Fitting a two-helix minibinder to a DjlA-type domain

How do you cover a surface where oily side chains lie next to charged ones? Burying the first kind tends to pay, while taking water from the second costs energy unless a partner replaces it. That is the problem posed by this helical site on a co-chaperone DjlA N-terminal domain-containing protein from Gammaproteobacteria.

Here is the target: MLSKLKTLFQSYVDASVTSDNQNTLPENLIAAILMIEVMKSDHHLDAREEQELLAVLIKTFGLDEAAAADLHELAINKAEESTSLFEFTAQINAQFNDEAKLSLIKNMWRIAFADGEIDRYEDSVIRQVSELIYVSHSDFIRMKIQARDLS

And here is our starting binder, 66 residues long: MSSEEIFEEEKRSLFRMLKKTLRVFSEQLEEAKDNPQERQQIQLSALFFLSFFESLYKEIKKEAQQ

Computed backbone of the complex, before any changes:
């Protein structure tokens, strides 16, 4: 089953012309579907919201309806396959230069500001990532200000 | 706050971040519909953020199960 899913997503990755290795991309997409199923089962997502988020994933990654249905079915029955936060940030440290790291932190702030409010968890998460990828405190604050000022 | 209440609040915040992230990337893809290289960069960023959110959920879940 995992090998079938990996094969399915290899053609998507190749068609999208990505620089990441193939073992990372299929797992990330399965992870997104699992998160949507968890949100649904925990009553954080109603049926309309689930369909909206799935449609966004289909559009974002260029999936056809058959591939999206296969992913959804697979995610319902899947065990955890994600990496830890430390393994995730280690990949950033290995692959991203300093400019790319700052851009990542700025994008996290832009997302956090998207509805006009940042809660404590969001602030704490961006700070934690920033520390793990060795972005200085002054750059962390500078990226926050720049993202906020884009209004 | 009990650890169960902390866990539920953190899940709610994480799921709100995920919803915001997907909506932001969808808007960026629409704005970049005529620029294939920019669309690929947006898709790559989305994949990294989705993997990041699962890592965070795993962390929250692990802390709640002590």
């Amino acid at each position: 089953m995992l090998s079938k899913l990996k094969t399915l997503f290899q053609s998507y990755v190749d068609a999208s012309v990505t620089s990441d290795n193939q073992n990372t991309l299929p797992e990330n997409l399965i992870a997104a579907i699992l998160m949507i199923e968890v949100m649904k089962s925990d009553h954080h997502l109603d049926a309309r919201e689930e369909q909206e988020l799935l449609a966004v994933l289909i559009k974002t990654f260029g999936l056809d309806e058959a591939a999206a249905a296969d992913l959804h079915e697979l995610a319902i029955n899947k065990a955890e396959e994600s990496t830890s936060l430390f393994e995730f940030t280690a990949q950033i440290n290995a692959q991203f230069n300093d400019e790319a790291k700052l851009s990542l932190i700025k994008n996290m702030w832009r997302i956090a500001f998207a509805d006009g409010e940042i809660d404590r968890y969001e602030d704490s998460v961006i700070r934690q990532v920033s520390e793990l990828i060795y972005v200085s405190h002054s750059d962390f604050i500078r990226m926050k200000i720049q993202a906020r000022d884009l209004s | 706050m009990s650890s169960e209440e902390i866990f539920e609040e953190e899940k709610r915040s994480l799921f709100r971040m995920l919803k915001k992230t997907l909506r932001v990337f969808s808007e960026q893809l629409e704005e970049a519909k005529d620029n294939p290289q920019e669309r690929q960069q947006i898709q790559l960023s989305a994949l990294f953020f989705l993997s990041f959110f699962e890592s965070l959920y795993k962390e929250i879940k692990k802390e709640a199960q002590q």

All the structures and binding changes we discuss are computed, and none has been confirmed by measurement. Each candidate mutates the best design so far, and its mutations carry forward only if it improves on that design.

1. We begin with L18A+V24F, both in the binder's first helix. The starting design has no reliable placement on the target, so we cannot say what the old residues touch. With L18A+V24F, the binder is predicted to grip better, and we keep both. A18 rests against target M39, while F24 lies on target N107, R110 and I111. A smaller side chain may relieve crowding and a ring may cover more surface, but we cannot separate the two effects.

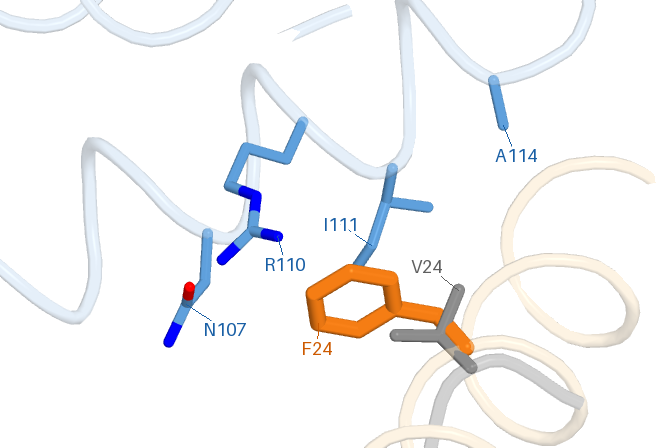
V24F beside target N107, R110, I111 and A114, with the old side chain gray, the new one orange and target residues blue. In every panel, a dashed line is a polar contact in that particular model; only those that persist from model to model count as bonds in the text.

2. Next comes R16N+F48T. R16 forms salt bridges with target D115, D119 and E122, and F48, in the second helix, touches target F96. This variant is one to drop, with far weaker predicted binding. The model can no longer place it with confidence. Losing either the charge pairing or the aromatic contact could be responsible.

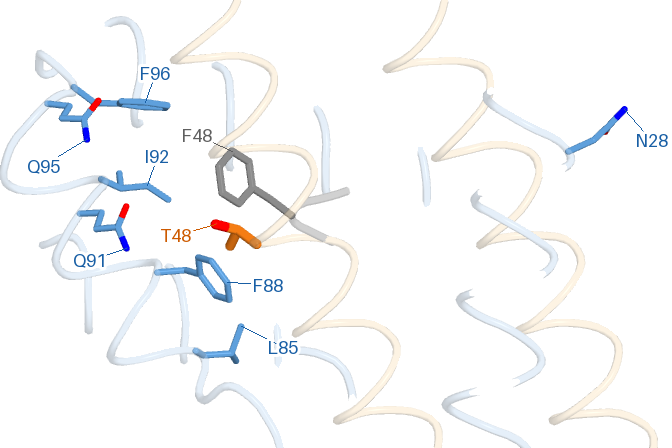
F48T with target F88, I92 and F96.

3. Now take K19R. The lysine lies along target M39, L45 and L53 and pairs with target E49. Predicted affinity holds steady. R19 finds no lasting partner, and binder E30 loses its salt bridge to target K59, but binder A18 and K20 pick up target M35 and I111. Perhaps these changes cancel.

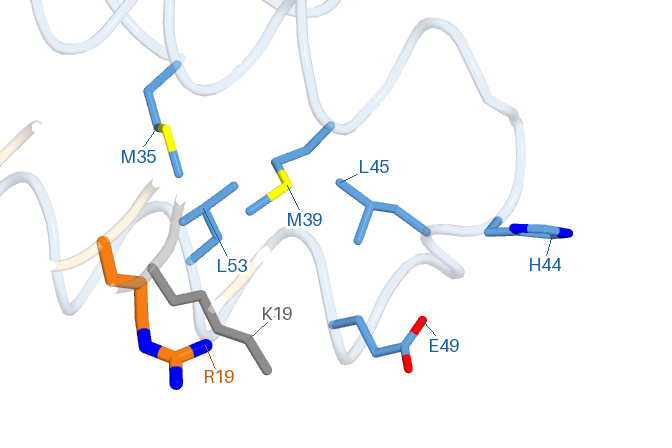
K19R with target M39, L45, E49 and L53.

4. In R12K+K19R+I60M, K19 starts with those same partners, while R12 grazes target H44 and I60 grazes target Y121. With these mutations, the modelled grip is about the same. K12 has no stable contact, R19 only brushes the lysine's nonpolar neighbours, and M60 settles on target Y121. That added contact brings no net gain here.

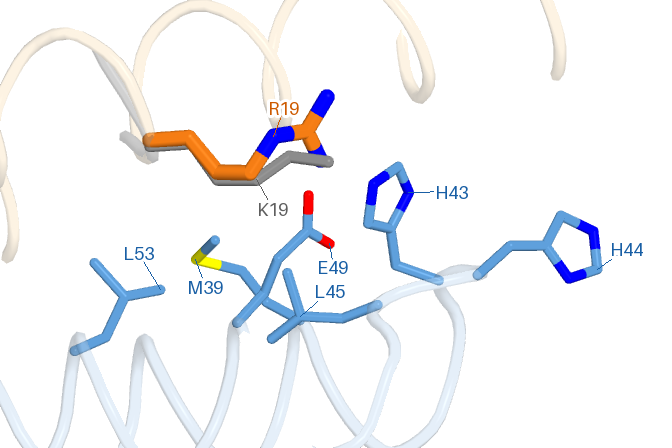
K19R with target M39, H44, L45 and E49.

5. L50R+E54A+E59D changes the second helix. L50 touches target A32, E54 touches target A31 and M35, and E59 has no regular partner. The prediction is no gain, no loss. The binder shifts, leaving R50 just brushing target A32 and A54 just brushing target S82. D59 meets target S84 and L85, hydrogen bonding to the latter's backbone. The shift may let it trade one set of contacts for another.

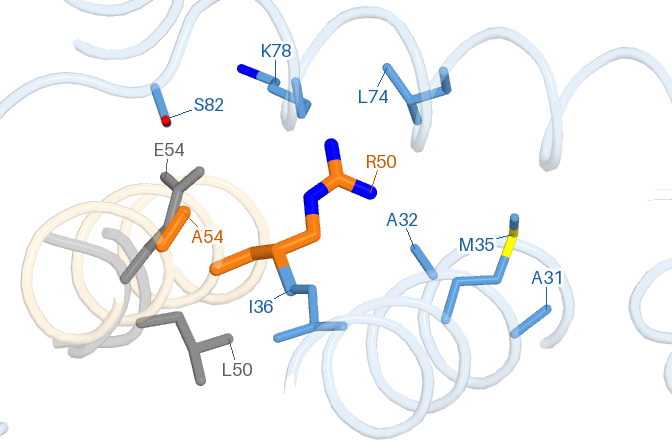
L50R+E54A with target A31, A32, M35 and S82.

6. Consider K20T+A46G+F48Q. K20 pairs with target D115 and E122, A46 has no steady contact, and F48 touches target F96. Predicted affinity falls sharply, and no trustworthy pose remains. This is another setback involving a polar replacement for F48, although the lost lysine charge and a helix-loosening glycine are also suspects.

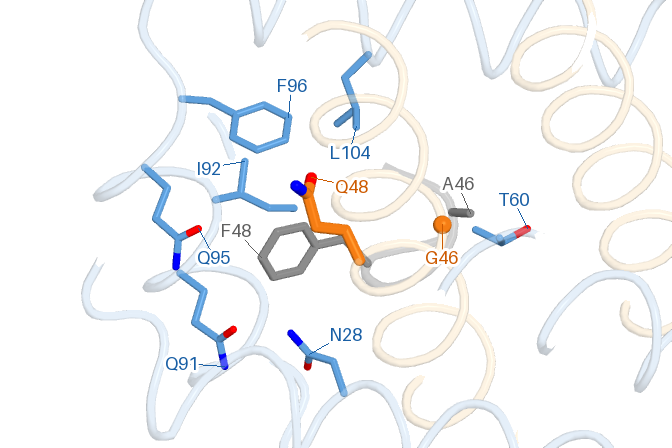
F48Q+A46G, overlaid on the earlier design's pose, with target T60, I92, F96 and L104.

7. Here is R12K alone, where the arginine only skims target H44. With R12K, the binder is expected to grip about as well as before. The lysine skims the same histidine, and binder L44 gains contact with target Q95 and F96. Keeping the charge at such a peripheral position probably changes little.

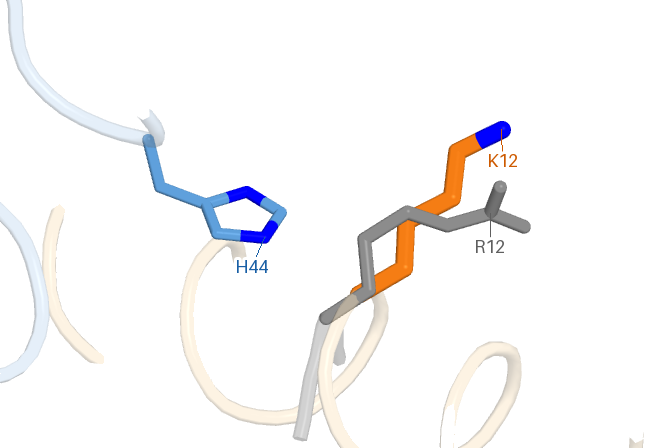
R12K beside target H44.

8. We turn to Q43L+E54Y+L56I. Q43 touches target T60 and F61 and hydrogen bonds to the T60 backbone, E54 lies on target A31 and M35, and L56 meets target V125. This variant is a keeper, predicted to bind better. L43 gives up the hydrogen bond but adds target Y12, Y54 spans target A31, L34, M35 and S82, and I56 moves to target L85. A ring plausibly suits that largely nonpolar patch better than a carboxylate, though any of the three mutations may contribute.

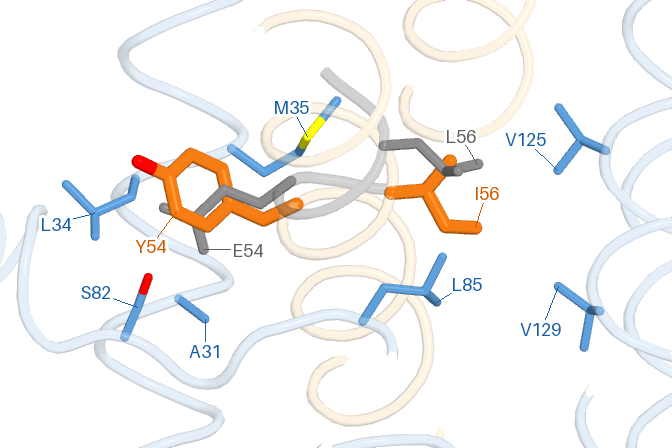
E54Y+L56I with target A31, L34, M35, S82, L85 and V125.

9. Next is S51Q+Y54L+E59M. S51 hydrogen bonds to target N28 and touches target F88, Y54 covers the patch just described, and E59 now rests on target L85 and F86. Computed affinity drops steeply, and the placement becomes uncertain. Glutamine may be too long for the serine's space, or leucine may be a poor substitute for the ring.

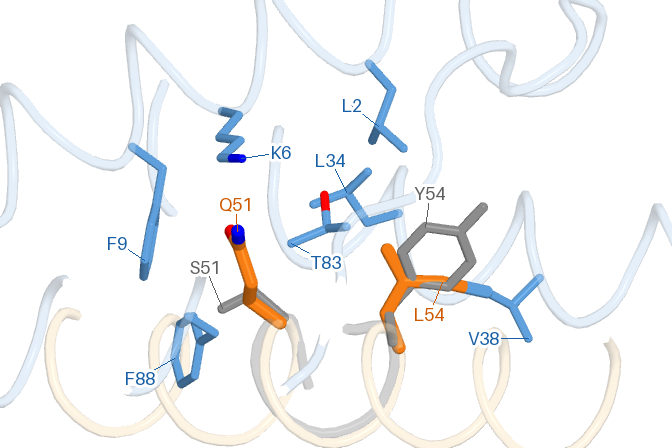
Y54L+S51Q with target L34, V38, T83 and F88.

10. F15H alters a ring that touches target M35, V38, M39, D42 and H44. With F15H, the predicted grip is essentially unchanged. Histidine keeps V38, M39 and D42 on the target and adds a hydrogen bond to that aspartate. At this border between oily and polar surface, the bond may make up for the lost packing.

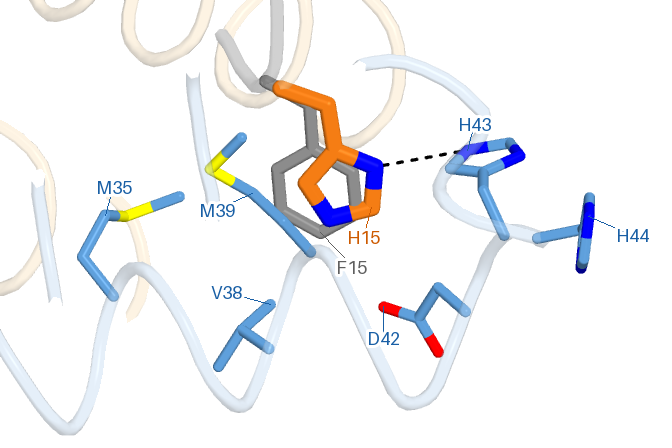
F15H with target M35, V38, M39, D42 and H44.

11. Now K20E+L50R+F53W. K20 pairs with target D115 and E122, touches target I111 and A112, and hydrogen bonds to the target backbone at A112 and E117. L50 meets target A32, and F53 meets target M108. We drop this variant, which is predicted to bind far worse. It has no dependable pose. Putting a negative charge among acids is the obvious suspect, and L50R was tolerated in an earlier combination, but the bulky tryptophan could also interfere.

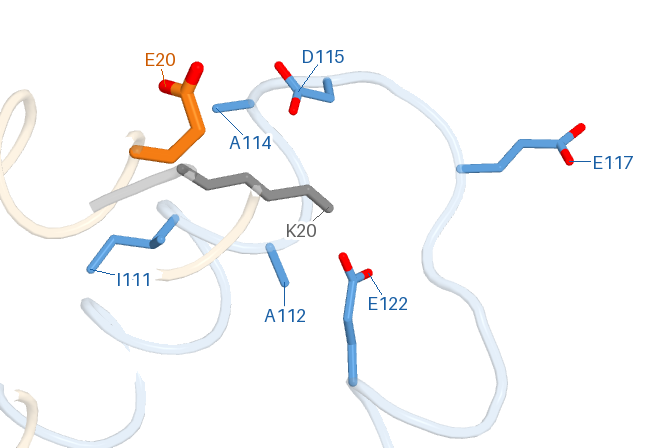
K20E with target A112, D115, E117 and E122.

12. M17L replaces a methionine lying on target E122, V125 and I126. Predicted affinity rises, and we carry this mutation forward. L17 touches target A112, E122 and V125, and contact with target M108 passes from binder F53 to F52. Leucine, being less flexible, may fill this nonpolar space while giving up less freedom of movement.

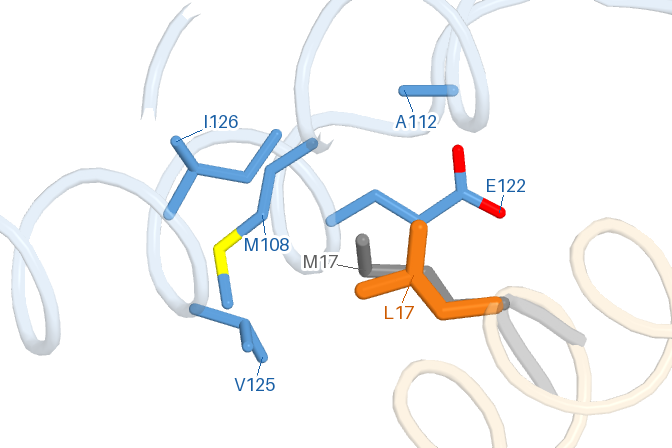
M17L with target A112, E122, V125 and I126.

13. We try K19R on this newer design. K19 touches target L45, hydrogen bonds to the backbone of target H44 and pairs with target E49. With K19R, the modelled grip is weaker. Arginine retains the first two contacts and adds target M39, but lacks the salt bridge. That loss may matter here, yet the same swap was neutral earlier, so its cost seems to depend on the surroundings.

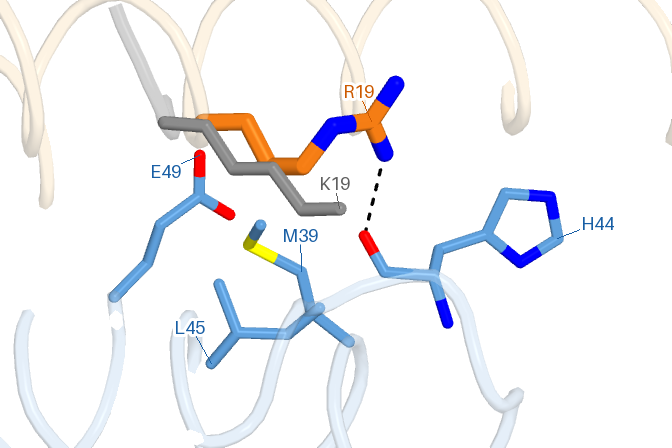
K19R with target M39, H44, L45 and E49.

14. Y54M changes only the tyrosine covering target A31, L34, M35 and S82. This one goes, with predicted binding far weaker. The model cannot settle on a pose, and this time a single mutation is responsible. Since the leucine variant also fared badly, the current arrangement seems to rely on the broad aromatic side chain, although earlier designs managed with glutamate or alanine.

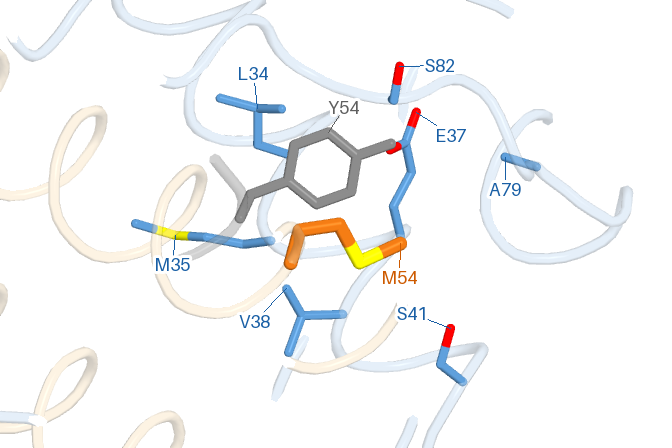
Y54M with target L34, M35, V38 and S82.

15. In K19R+Q40K+S55A, K19 again starts with target H44, L45 and E49, Q40 has no consistent partner, and S55 touches target L85. Expected affinity stays level. R19 keeps the backbone hydrogen bond and touches target M39, K40 stays free, and A55 still meets target L85. The contacts do not explain why arginine is tolerated in this company.

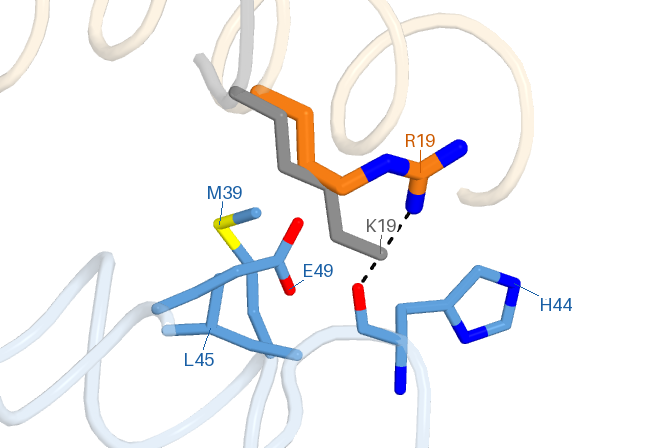
K19R beside target M39, H44, L45 and E49.

16. Take R12K+L17F+E59D. R12 has no firm contact now, L17 touches target A112, E122 and V125, and E59 rests on target L85. With these mutations, the binder is predicted to grip worse. F17 adds target I111 and I126, K12 grazes target H44, and D59 stays on target L85. Binder R16, A18 and S51 lose packing against target E122, M35 and F88, respectively. The larger ring may unsettle its neighbours, but we cannot assign it the blame.

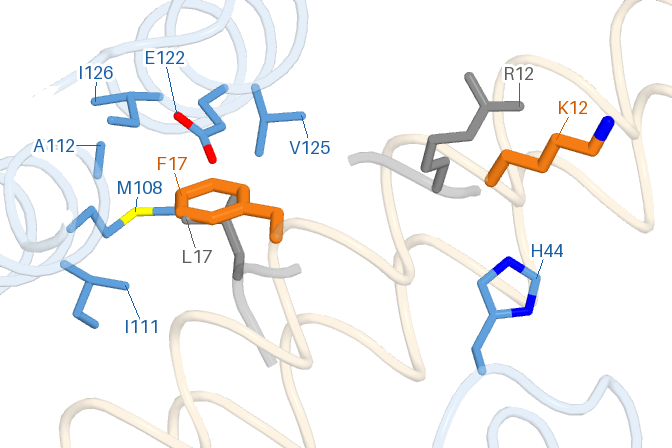
L17F+R12K with target H44, I111, A112, E122, V125 and I126.

17. Now L17F+L44Q+F52L. L17 starts as before, L44 has no persistent contact, and F52 lies among target L85, F88, T89, I92, L104, M108 and V129. We keep this variant, as its predicted binding is stronger. F17 makes the same contacts as in the previous candidate, Q44 brushes target Y12, S16 and N21, and L52 retains target F88, M108 and V129. Shrinking position 52 may leave room for the ring at 17, though the glutamine could also be helping.

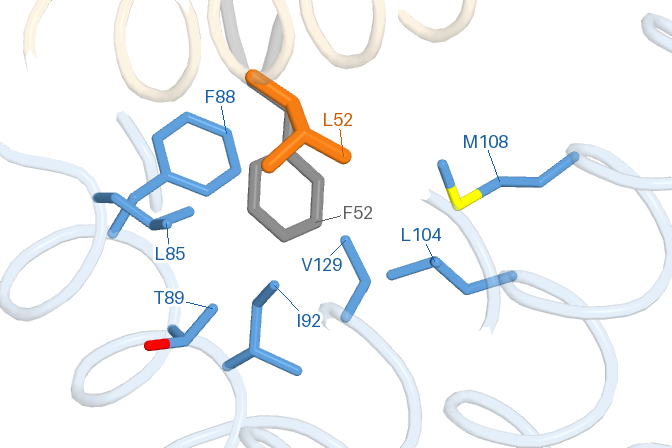
F52L with target F88, I92, M108 and V129.

18. Y57F+E59Q+I60M alters the far end of the second helix. Y57 touches target V38, E59 touches target L85, and I60 only just reaches target Y121. Computed affinity hardly moves. F57 keeps its partner, Q59 adds target F86, and M60 packs against target Y121, while binder S51 loses its hydrogen bond to target N28. Neither the tyrosine hydroxyl nor the glutamate charge appears essential.

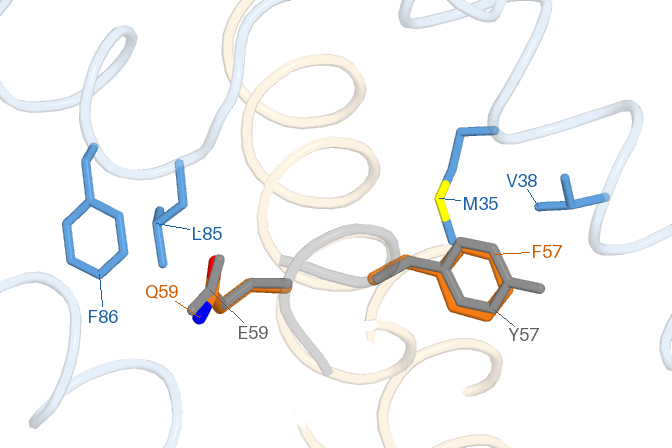
E59Q+Y57F with target M35, V38, L85 and F86.

The best design overall is candidate 17, carrying L18A+V24F+Q43L+E54Y+L56I+M17F+L44Q+F52L relative to the start. It is predicted to bind far better than the starting design, with a confidently modelled interface.

Its sequence is: MSSEEIFEEEKRSLFRFAKKTLRFFSEQLEEAKDNPQERQQILQSALFFLSLFYSIYKEIKKEAQQ

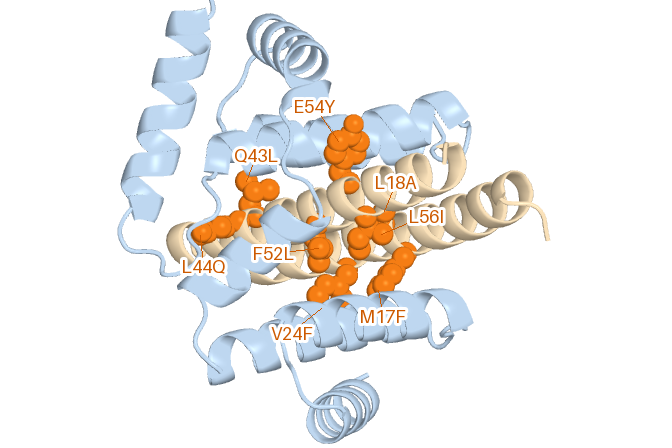
The whole final complex, with the target pale blue, the binder pale orange and side chains that differ from the start shown as orange spheres.

So what does this target want? The predictions favor broad nonpolar packing from both helices. The clearest case is tyrosine at binder position 54, over target A31, L34, M35 and S82. Binder F48, F49 and L52 cover the patch around target F88, L104 and M108, binder F17 and F24 flank target I111, and binder L43 meets target Y12, T60 and F61. Size needs balancing: small A18 sits against target M39, and at position 17 leucine is favored over methionine, while phenylalanine comes out ahead only alongside L44Q+F52L.

Around that core, the predictions favor positive side chains facing the target's acids: binder R16 with D119, binder K20 with D115 and E122, and binder K19 with E49. Binder positions 12, 15, 57 and 60 tolerate the similar side chains tried there. They argue against methionine at 54, and arginine at 19 offers no advantage. On the less certain evidence of combined mutations, they also argue against leucine at 54, a polar residue at 48, a longer one at 51, and removing or reversing the positive charges that face the acidic patch.